Substitutions in a nanobody modelled against a bacterial DUF4186 protein

The target was a bacterial protein containing a DUF4186 domain. The site was a largely helical surface with adjoining loops, on which nonpolar side chains lay next to polar and charged ones. The binder was a 117-residue nanobody (VHH). All structures were predicted, and every binding outcome was computed from their interfaces rather than measured.

Target sequence: MTIPPRSDPSFQEMMAQRLTALQGSAFRRKFRLSSKLCTYVQQKGIKTIEDHATTFIKQRLQPAFPPKDGKQTPYKGHPVFVAQHATATCCRSCLQKWHHIPKGQTLTDAEVTYIVAFILIWIQHNISSSQPPPLNAP

Starting nanobody sequence: QVQLVESGGGLVQAGDSLRLSCAASGRINSLYTLGWFRQAPGKERERVASISGSGGSTDYADSVKGRFTISRDNAKRTLYLQMNTLKPEDTAVYYCAAEFATVLIYWGQGTQVTVSS

Structure prediction before any mutation:
């Protein structure tokens, strides 16, 4: 797995190219964040959402042979779950097909980091920006 | 795509005040932590101040506490740095930054602040 460092400008370009490729799937293209989930992200803050995503990936996908592979990621209830289905990071078979991360091996820390980054970038692209959040007063 | 453009830099004397502005465009919202960094010649870029998008938290480098104030205006999509009681050691190029968790960071082009003794 060759993943550029997050500080490398090519990292952002690679992520954008892979997001564009996923739009070729009618199934992946359908996923959206509901207004309730957008509010949840805004209230919790994106750093908290990143922490949740890391936990979910480590618990449900990191093992070489996860229990119930293909059925372990809910379709609703958390913005990370929706993003996982949209980005094909929802099961080990999807990770192999769409992200070239082999089944049968424990996910490395670099692979976990990559998966979490992809989830968050999808959330960034799909979050509603129609209502400004409350300002932090000086 | 996110773009950040700083303004308000210049040459001032020690003890003066200066206000920097950073205009943000693109998908900048309350999910982003906004901040000011500076880089003096021959030194590494250092954090000066940051303000969370949740509106609850600011943070300052020790060297500027009590003198500098960071703020943001959602309606104008603008970040500010009020710099009071400027010292020659505050001389640097000041950069606006926008961070999305640990995943993405965007930088402005920088604005020069020069404080003469």
């Amino acid at each position: 797995m060759t993943i550029p460092p997050r500080s490398d400008p090519s990292f952002q370009e690679m992520m954008a190219q892979r997001l564009t490729a996923l739009q070729g799937s009618a199934f992946r293209r359908k996923f959206r964040l509901s207004s309730k989930l957008c509010t949840y992200v805004q209230q919790k803050g994106i750093k908290t959402i990143e922490d949740h995503a890391t936990t979910f990936i480590k618990q449900r996908l990191q093992p070489a042979f996860p229990p119930k592979d293909g059925k372990q990621t809910p379709y609703k209830g958390h913005p990370v779950f929706v993003a996982q289905h949209a980005t094909a990071t929802c099961c080990r078979s999807c990770l192999q097909k769409w992200h070239h991360i082999p089944k049968g091996q424990t996910l490395t820390d670099a692979e976990v980091t990559y998966i979490v980054a992809f989830i968050l970038i999808w959330i960034q692209h799909n979050i509603s920006s129609s209502q400004p959040p409350p300002l932090n007063a000086p | 795509q996110v773009q950040l453009v700083e303004s308000g830099g210049g040459l001032v004397q020690a003890g003066d005040s200066l206000r920097l502005s950073c205009a943000a465009s693109g998908r900048i919202n309350s999910l982003y932590t906004l901040g000011w960094f500076r880089q003096a010649p021959g030194k590494e870029r250092e954090r000066v101040a940051s303000i969370s998008g949740s509106g609850g938290s600011t943070d300052y480098a020790d060297s500027v506490k009590g003198r500098f104030t960071i703020s943001r205006d959602n309606a104008k999509r603008t970040l500010y740095l009020q710099m009071n009681t400027l010292k020659p050691e505050d001389t640097a190029v000041y950069y606006c930054a926008a961070e999305f968790a640990t995943v993405l960071i965007y930088w402005g082009q920088g604005t020069q602040v020069t404080v003469s003794s």

Residues were numbered sequentially along each chain, not by an antibody scheme. In the starting model, the nanobody's CDR3 made most of the contacts, running from Phe100 to Leu104 across target Arg6, Ile46, Lys47, Glu50, Ala117, Leu120, Ile121 and Gln124. In CDR1, Arg27 hydrogen-bonded to the backbone of target His125, and Tyr32 to target Gln124. All substitutions were in the nanobody. Each mutant was made from and compared with the template, meaning the best design up to that point.

(1) Phe100His altered a CDR3 residue whose ring rested against target Ile46, Leu120 and Gln124. In the prediction, it seemed to diminish affinity greatly. No reliable binding pose was found. Histidine is smaller and more polar than phenylalanine, and its ring nitrogens probably lacked partners between the two aliphatic target side chains. The template was kept.

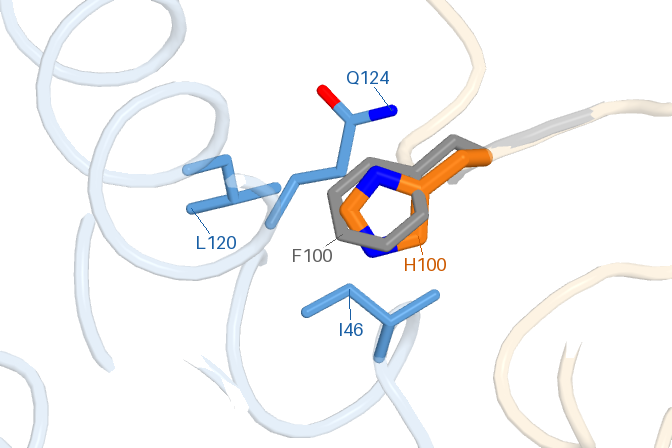
Phe100His overlaid on the template's pose near target Ile46, Leu120 and Gln124, with the old side chain in gray, the new one in orange and target residues in blue. Each close-up shows one of several predicted models, with close polar atoms joined by dashes; a bond that most other predictions lack is treated as absent in the text.

(2) Ser57Trp placed a large aromatic group at a CDR2 position that had no consistent contact with the target. It appeared highly detrimental to predicted binding and was discarded. The mutant could not be placed with confidence. No lost side-chain contact accounted for this, although the bulky indole may have disturbed the loop or its approach to the target.

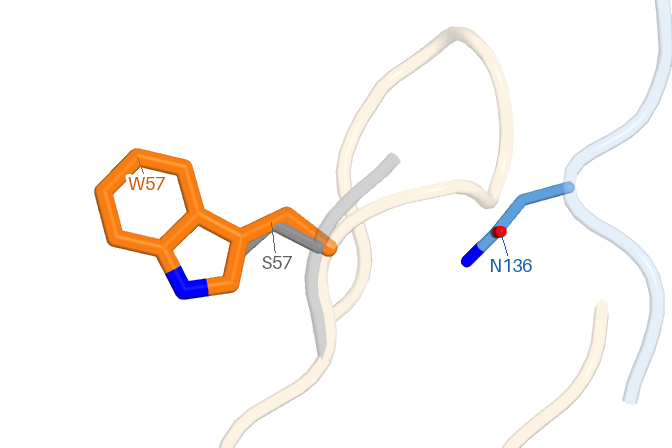
Ser57Trp overlaid on the template's pose, with target Asn136.

(3) Ser57His/Thr102Tyr combined a substitution at the same CDR2 position with one in CDR3. Thr102 had hydrogen-bonded through its backbone to target Arg6 and Glu50, made a further hydrogen bond to Glu50, and lain against Lys47 and Glu50. After these substitutions, the binder showed a large loss in computed affinity relative to the template, which was retained. The complex was too uncertain to assign contacts. Tyrosine may have been too large for the threonine's place, but position 57 had already been sensitive on its own, so neither substitution could be singled out.

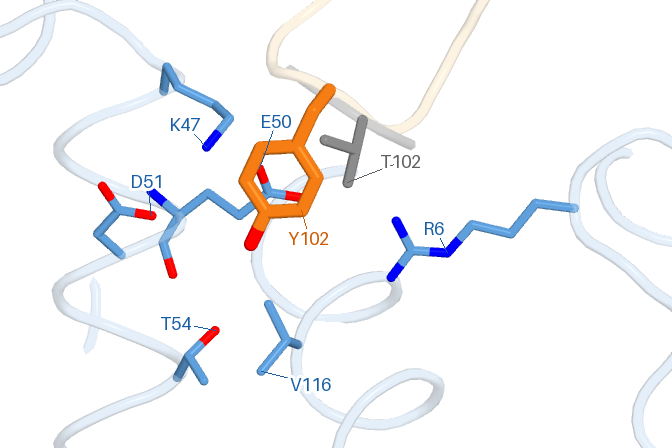
Thr102Tyr overlaid on the template's pose, among target residues including Arg6, Lys47 and Glu50.

(4) Ala101Val enlarged a CDR3 side chain that sat against target Ile46 and Glu50. With this substitution, the binder was expected to bind much less tightly, and it was not carried forward. No dependable pose emerged. The space that held a single methyl group probably could not accept a branched side chain without displacing the neighbouring residues of the loop.

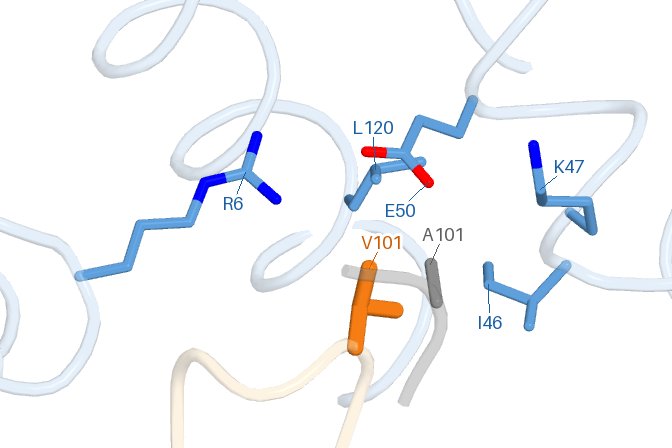
Ala101Val with nearby target residues, including Ile46, Glu50 and Leu120.

(5) Thr102Gly removed the side chain from the CDR3 residue that engaged target Arg6, Lys47 and Glu50. The computed annotation was strongly affinity-reducing, and the template stood. The model did not settle on a convincing complex. Glycine can still form backbone hydrogen bonds, so the result suggested that threonine's hydroxyl, its packing or its restraint of the backbone also mattered.

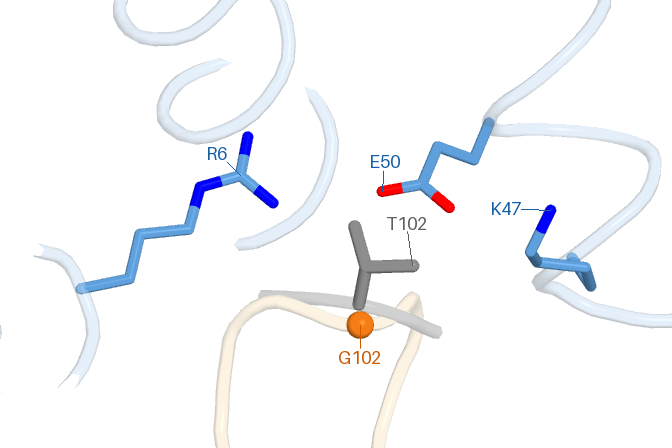
Thr102Gly overlaid on the template's pose, with target Arg6, Lys47 and Glu50.

(6) Leu31Pro changed a CDR1 residue that only grazed target Val41, Gln42, Ile46 and Ile127. It seemed to diminish predicted affinity sharply and was dropped. The nanobody's position on the target became uncertain. Such light contacts hardly explained so large an effect. Proline removes a backbone NH and restricts backbone angles, and it may have distorted CDR1.

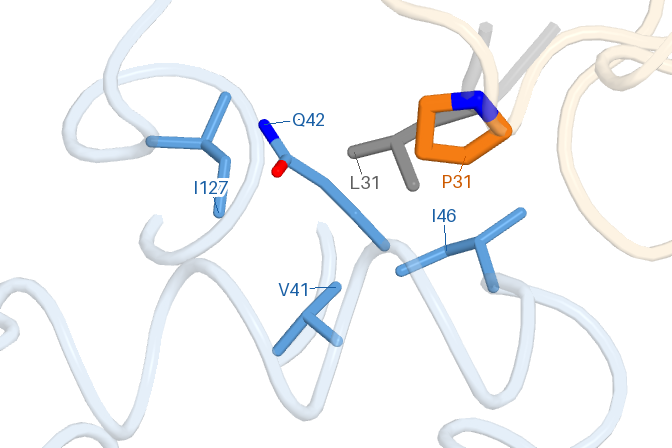
Leu31Pro overlaid on the template's pose, with target Val41, Gln42, Ile46 and Ile127.

(7) Gly56Pro replaced a flexible CDR2 residue that had no regular contact with the target. It appeared beneficial to modelled binding, and the mutant became the template. Pro56 also stayed clear of the target, but the pose shifted. Nanobody Glu99 gained a salt bridge and Ala101 a backbone hydrogen bond, both with target Arg6, and Leu104 came against target Phe11. The hydrogen bond from Tyr32 to target Gln124 was lost. The benefit was presumably indirect, and the contacts did not show how the proline produced it.

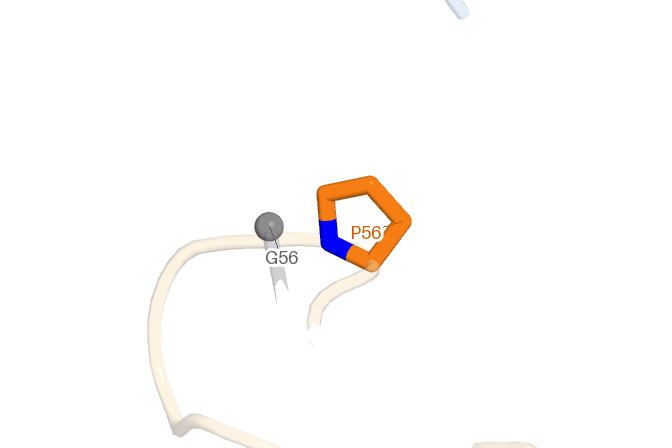
Gly56Pro with the earlier binder overlaid on the mutant's pose and no target residue close enough to be drawn.

(8) Tyr32Asn/Thr102Lys changed the CDR1 ring that leaned on target Gln124, together with the CDR3 threonine that bonded to target Arg6 and Glu50. After these substitutions, the binder was predicted to show a large loss in affinity relative to the template, and both were rejected. No credible pose was obtained. Lysine might have paired with Glu50, but it also brought a positive charge near target Arg6 and Lys47, while asparagine offered less packing surface than tyrosine. Either substitution could have been responsible.

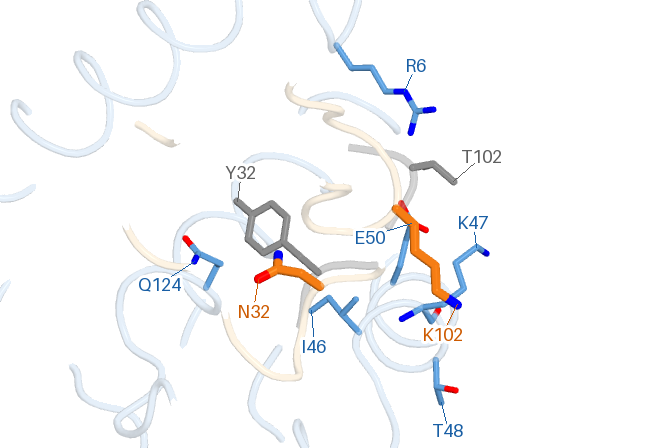
Tyr32Asn/Thr102Lys overlaid on the template's pose, with target residues including Arg6, Lys47, Glu50 and Gln124.

(9) Tyr32Gln/Thr102Ser altered the same two residues, which contacted target Gln124 and the Arg6/Lys47/Glu50 cluster, respectively. With this pair, the binder was expected to bind far less tightly, so the template was unchanged. The mutant's contacts could not be established. Serine kept a hydroxyl but lacked threonine's methyl group, and glutamine kept hydrogen-bonding capacity but lacked the ring. Polar groups alone may therefore have been insufficient at one or both positions.

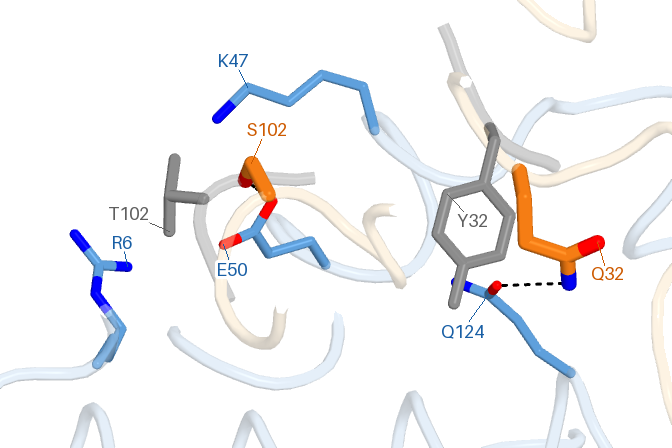
Tyr32Gln/Thr102Ser with target Arg6, Lys47, Glu50 and Gln124.

(10) Asn29Leu made a CDR1 position hydrophobic where the asparagine had only brushed target Gln124 and Ile127. The computed annotation was affinity-enhancing, and the mutant was adopted as the template. Leu29 itself had no persistent target contact. Instead, nanobody Ile28 now packed against target Gln42, and nanobody Gln1 against target Gln124 and His125. The leucine probably acted by altering how CDR1 and the nearby N terminus were presented.

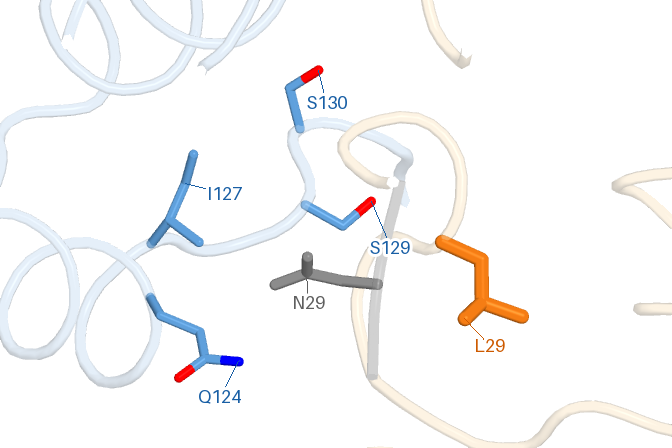
Asn29Leu with target Gln124, Ile127, Ser129 and Ser130.

(11) Ser30Asn/Gly55Asp changed one residue in CDR1 and one in CDR2, neither of which had steadily touched the target. The pair seemed to enhance predicted affinity, and both were carried into the new template. Asn30 hydrogen-bonded to target Gln42, whereas Asp55 stayed off the interface. Nanobody Arg27 gained a hydrogen bond to the backbone of target Gln124, Ile28 moved from Gln42 to Gln124, and Gln1 lost its packing. The longer reach of asparagine and its amide pairing with Gln42 offered a plausible explanation, but neither substitution was tested alone.

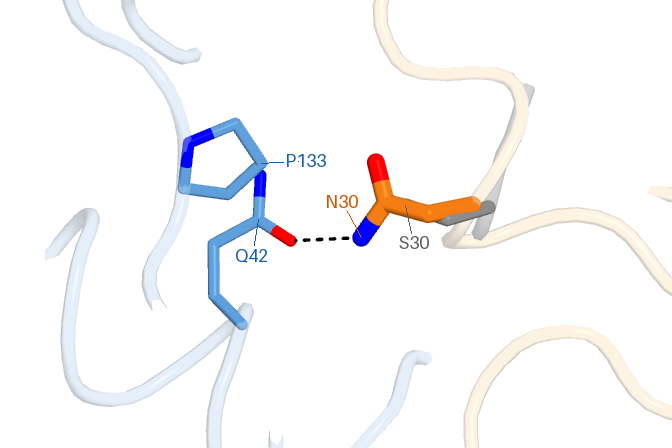
Ser30Asn with target Gln42 and Pro133.

(12) Thr102Ser/Leu104Val shortened two CDR3 side chains. In this template, Thr102 hydrogen-bonded to target Arg6 and Glu50, and Leu104 lay against target Gln12 and Ile121. The pair appeared severely detrimental to computed binding and was not kept. No trustworthy complex was produced. Each substitution removed one carbon from a residue in contact with the target, which may have loosened the fit, but this mutant could not separate their effects.

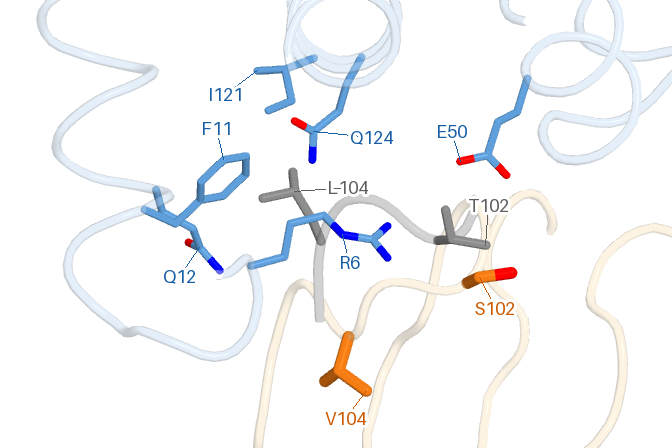
Thr102Ser/Leu104Val overlaid on the template's pose, with target residues including Arg6, Gln12, Glu50 and Ile121.

(13) Pro56Gly restored the original CDR2 residue in place of a proline that had no steady target contact. After this reversion, the binder showed approximate parity with the template in predicted affinity, and Pro56 was retained. Gly56 likewise made no lasting contact. The proline's earlier benefit therefore seemed to depend on context, and the substitutions acquired since then may have made it dispensable.

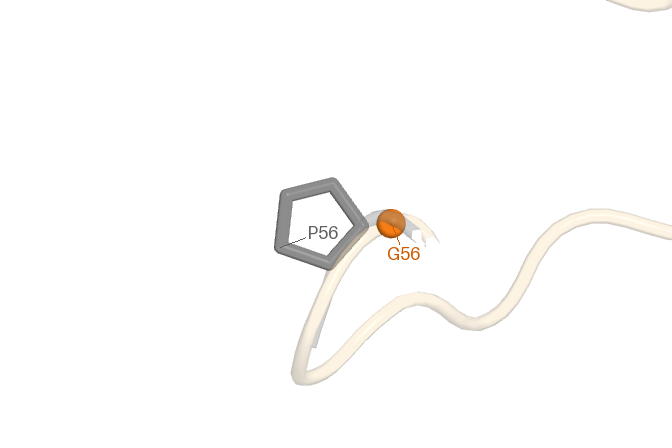
Pro56Gly, with no target residue close enough to be drawn.

(14) Val103Ile added one carbon to a CDR3 side chain seated against target Ala117 and Leu120. With this substitution, the binder was expected to bind less tightly, and valine was kept. Ile103 preserved both contacts, additionally reached target Glu50, Thr113 and Val116, and formed a backbone hydrogen bond to Glu50. Nanobody Tyr106 gained packing against target Gln124, but Thr102 lost a hydrogen bond to target Arg6. The larger side chain may have nudged the loop out of its preferred position, at a cost that the added contacts did not repay.

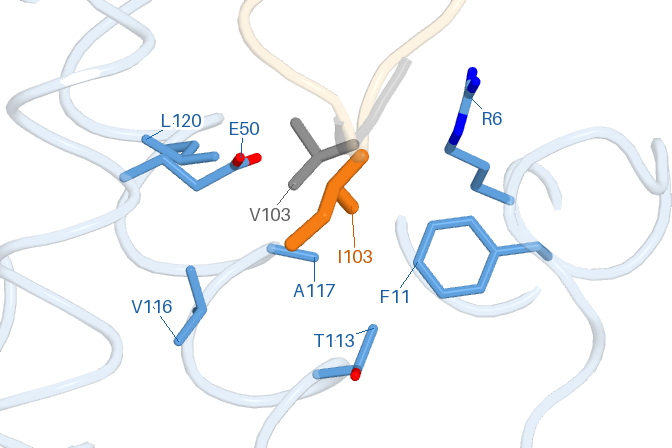
Val103Ile with target residues including Arg6, Glu50, Thr113, Val116, Ala117 and Leu120.

(15) Leu104Val shortened the CDR3 side chain that met target Gln12 and Ile121, this time as a single substitution. The computed annotation was strongly affinity-reducing, and the template was retained. The binding pose could not be confidently defined. Valine is also hydrophobic, but it branches closer to the backbone and probably could not reach Ile121 as leucine did. This substitution was sufficient to account for the outcome of mutant 12, which left the effect of Thr102Ser alone unknown.

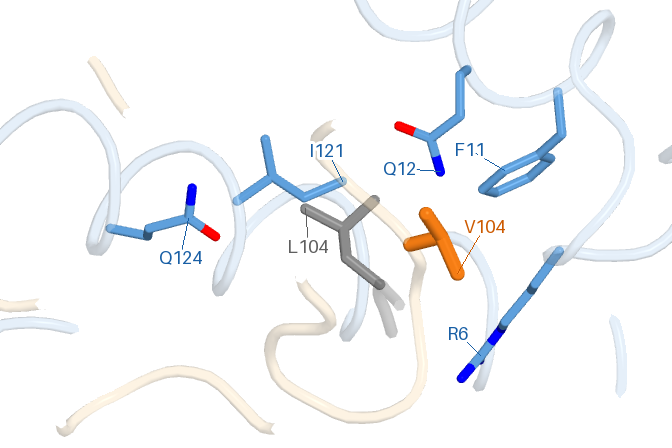
Leu104Val with target Arg6, Phe11, Gln12, Ile121 and Gln124.

The best design overall was mutant 11, which carried Asn29Leu/Ser30Asn/Gly55Asp/Gly56Pro. Its interface was modelled with confidence, and its predicted binding was far better than that of the starting nanobody.

Final nanobody sequence: QVQLVESGGGLVQAGDSLRLSCAASGRILNLYTLGWFRQAPGKERERVASISGSDPSTDYADSVKGRFTISRDNAKRTLYLQMNTLKPEDTAVYYCAAEFATVLIYWGQGTQVTVSS

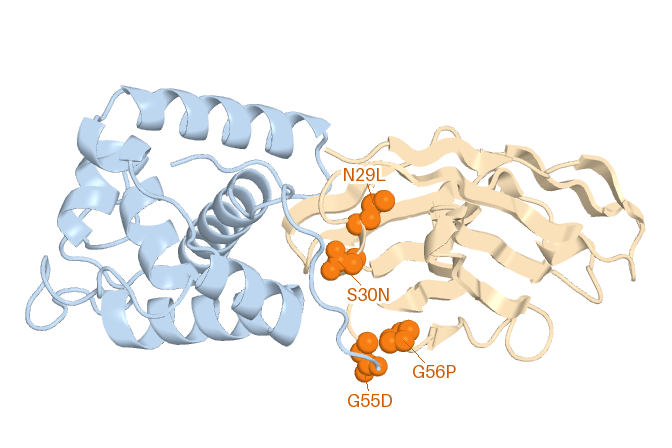
The whole final complex, with the target in pale blue, the binder in pale orange and the side chains that differ from the start as orange spheres.

For this target, the predictions favored a closely fitted CDR3. They called for a nonpolar ring (Phe100) against target Ile46, Leu120 and Gln124, a very small side chain (Ala101) against Ile46 and Glu50, and a compact hydrogen-bonding residue (Thr102) at Arg6 and Glu50. Valine suited position 103, over target Ala117 and Leu120, and position 104 needed the reach of leucine toward Gln12 and Ile121. In the final model, the Ile105 backbone also hydrogen-bonded to target Gln12, and Tyr106 to target Gln124.

Around this core, the predictions favored Leu29 and a CDR1 able to hydrogen-bond to the target's polar edge, with Asn30 at Gln42, Tyr32 at Gln124 and Arg27 at the backbone of Gln124 and Ile127. Ile28 and Leu31 supplied the adjacent packing. The models disfavored a polar ring at position 100, added bulk at 57, 101 or 103, trimming to glycine at 102 or valine at 104, and proline at 31. The predicted gains all came from substitutions in CDR1 and CDR2 that left the CDR3 sequence intact.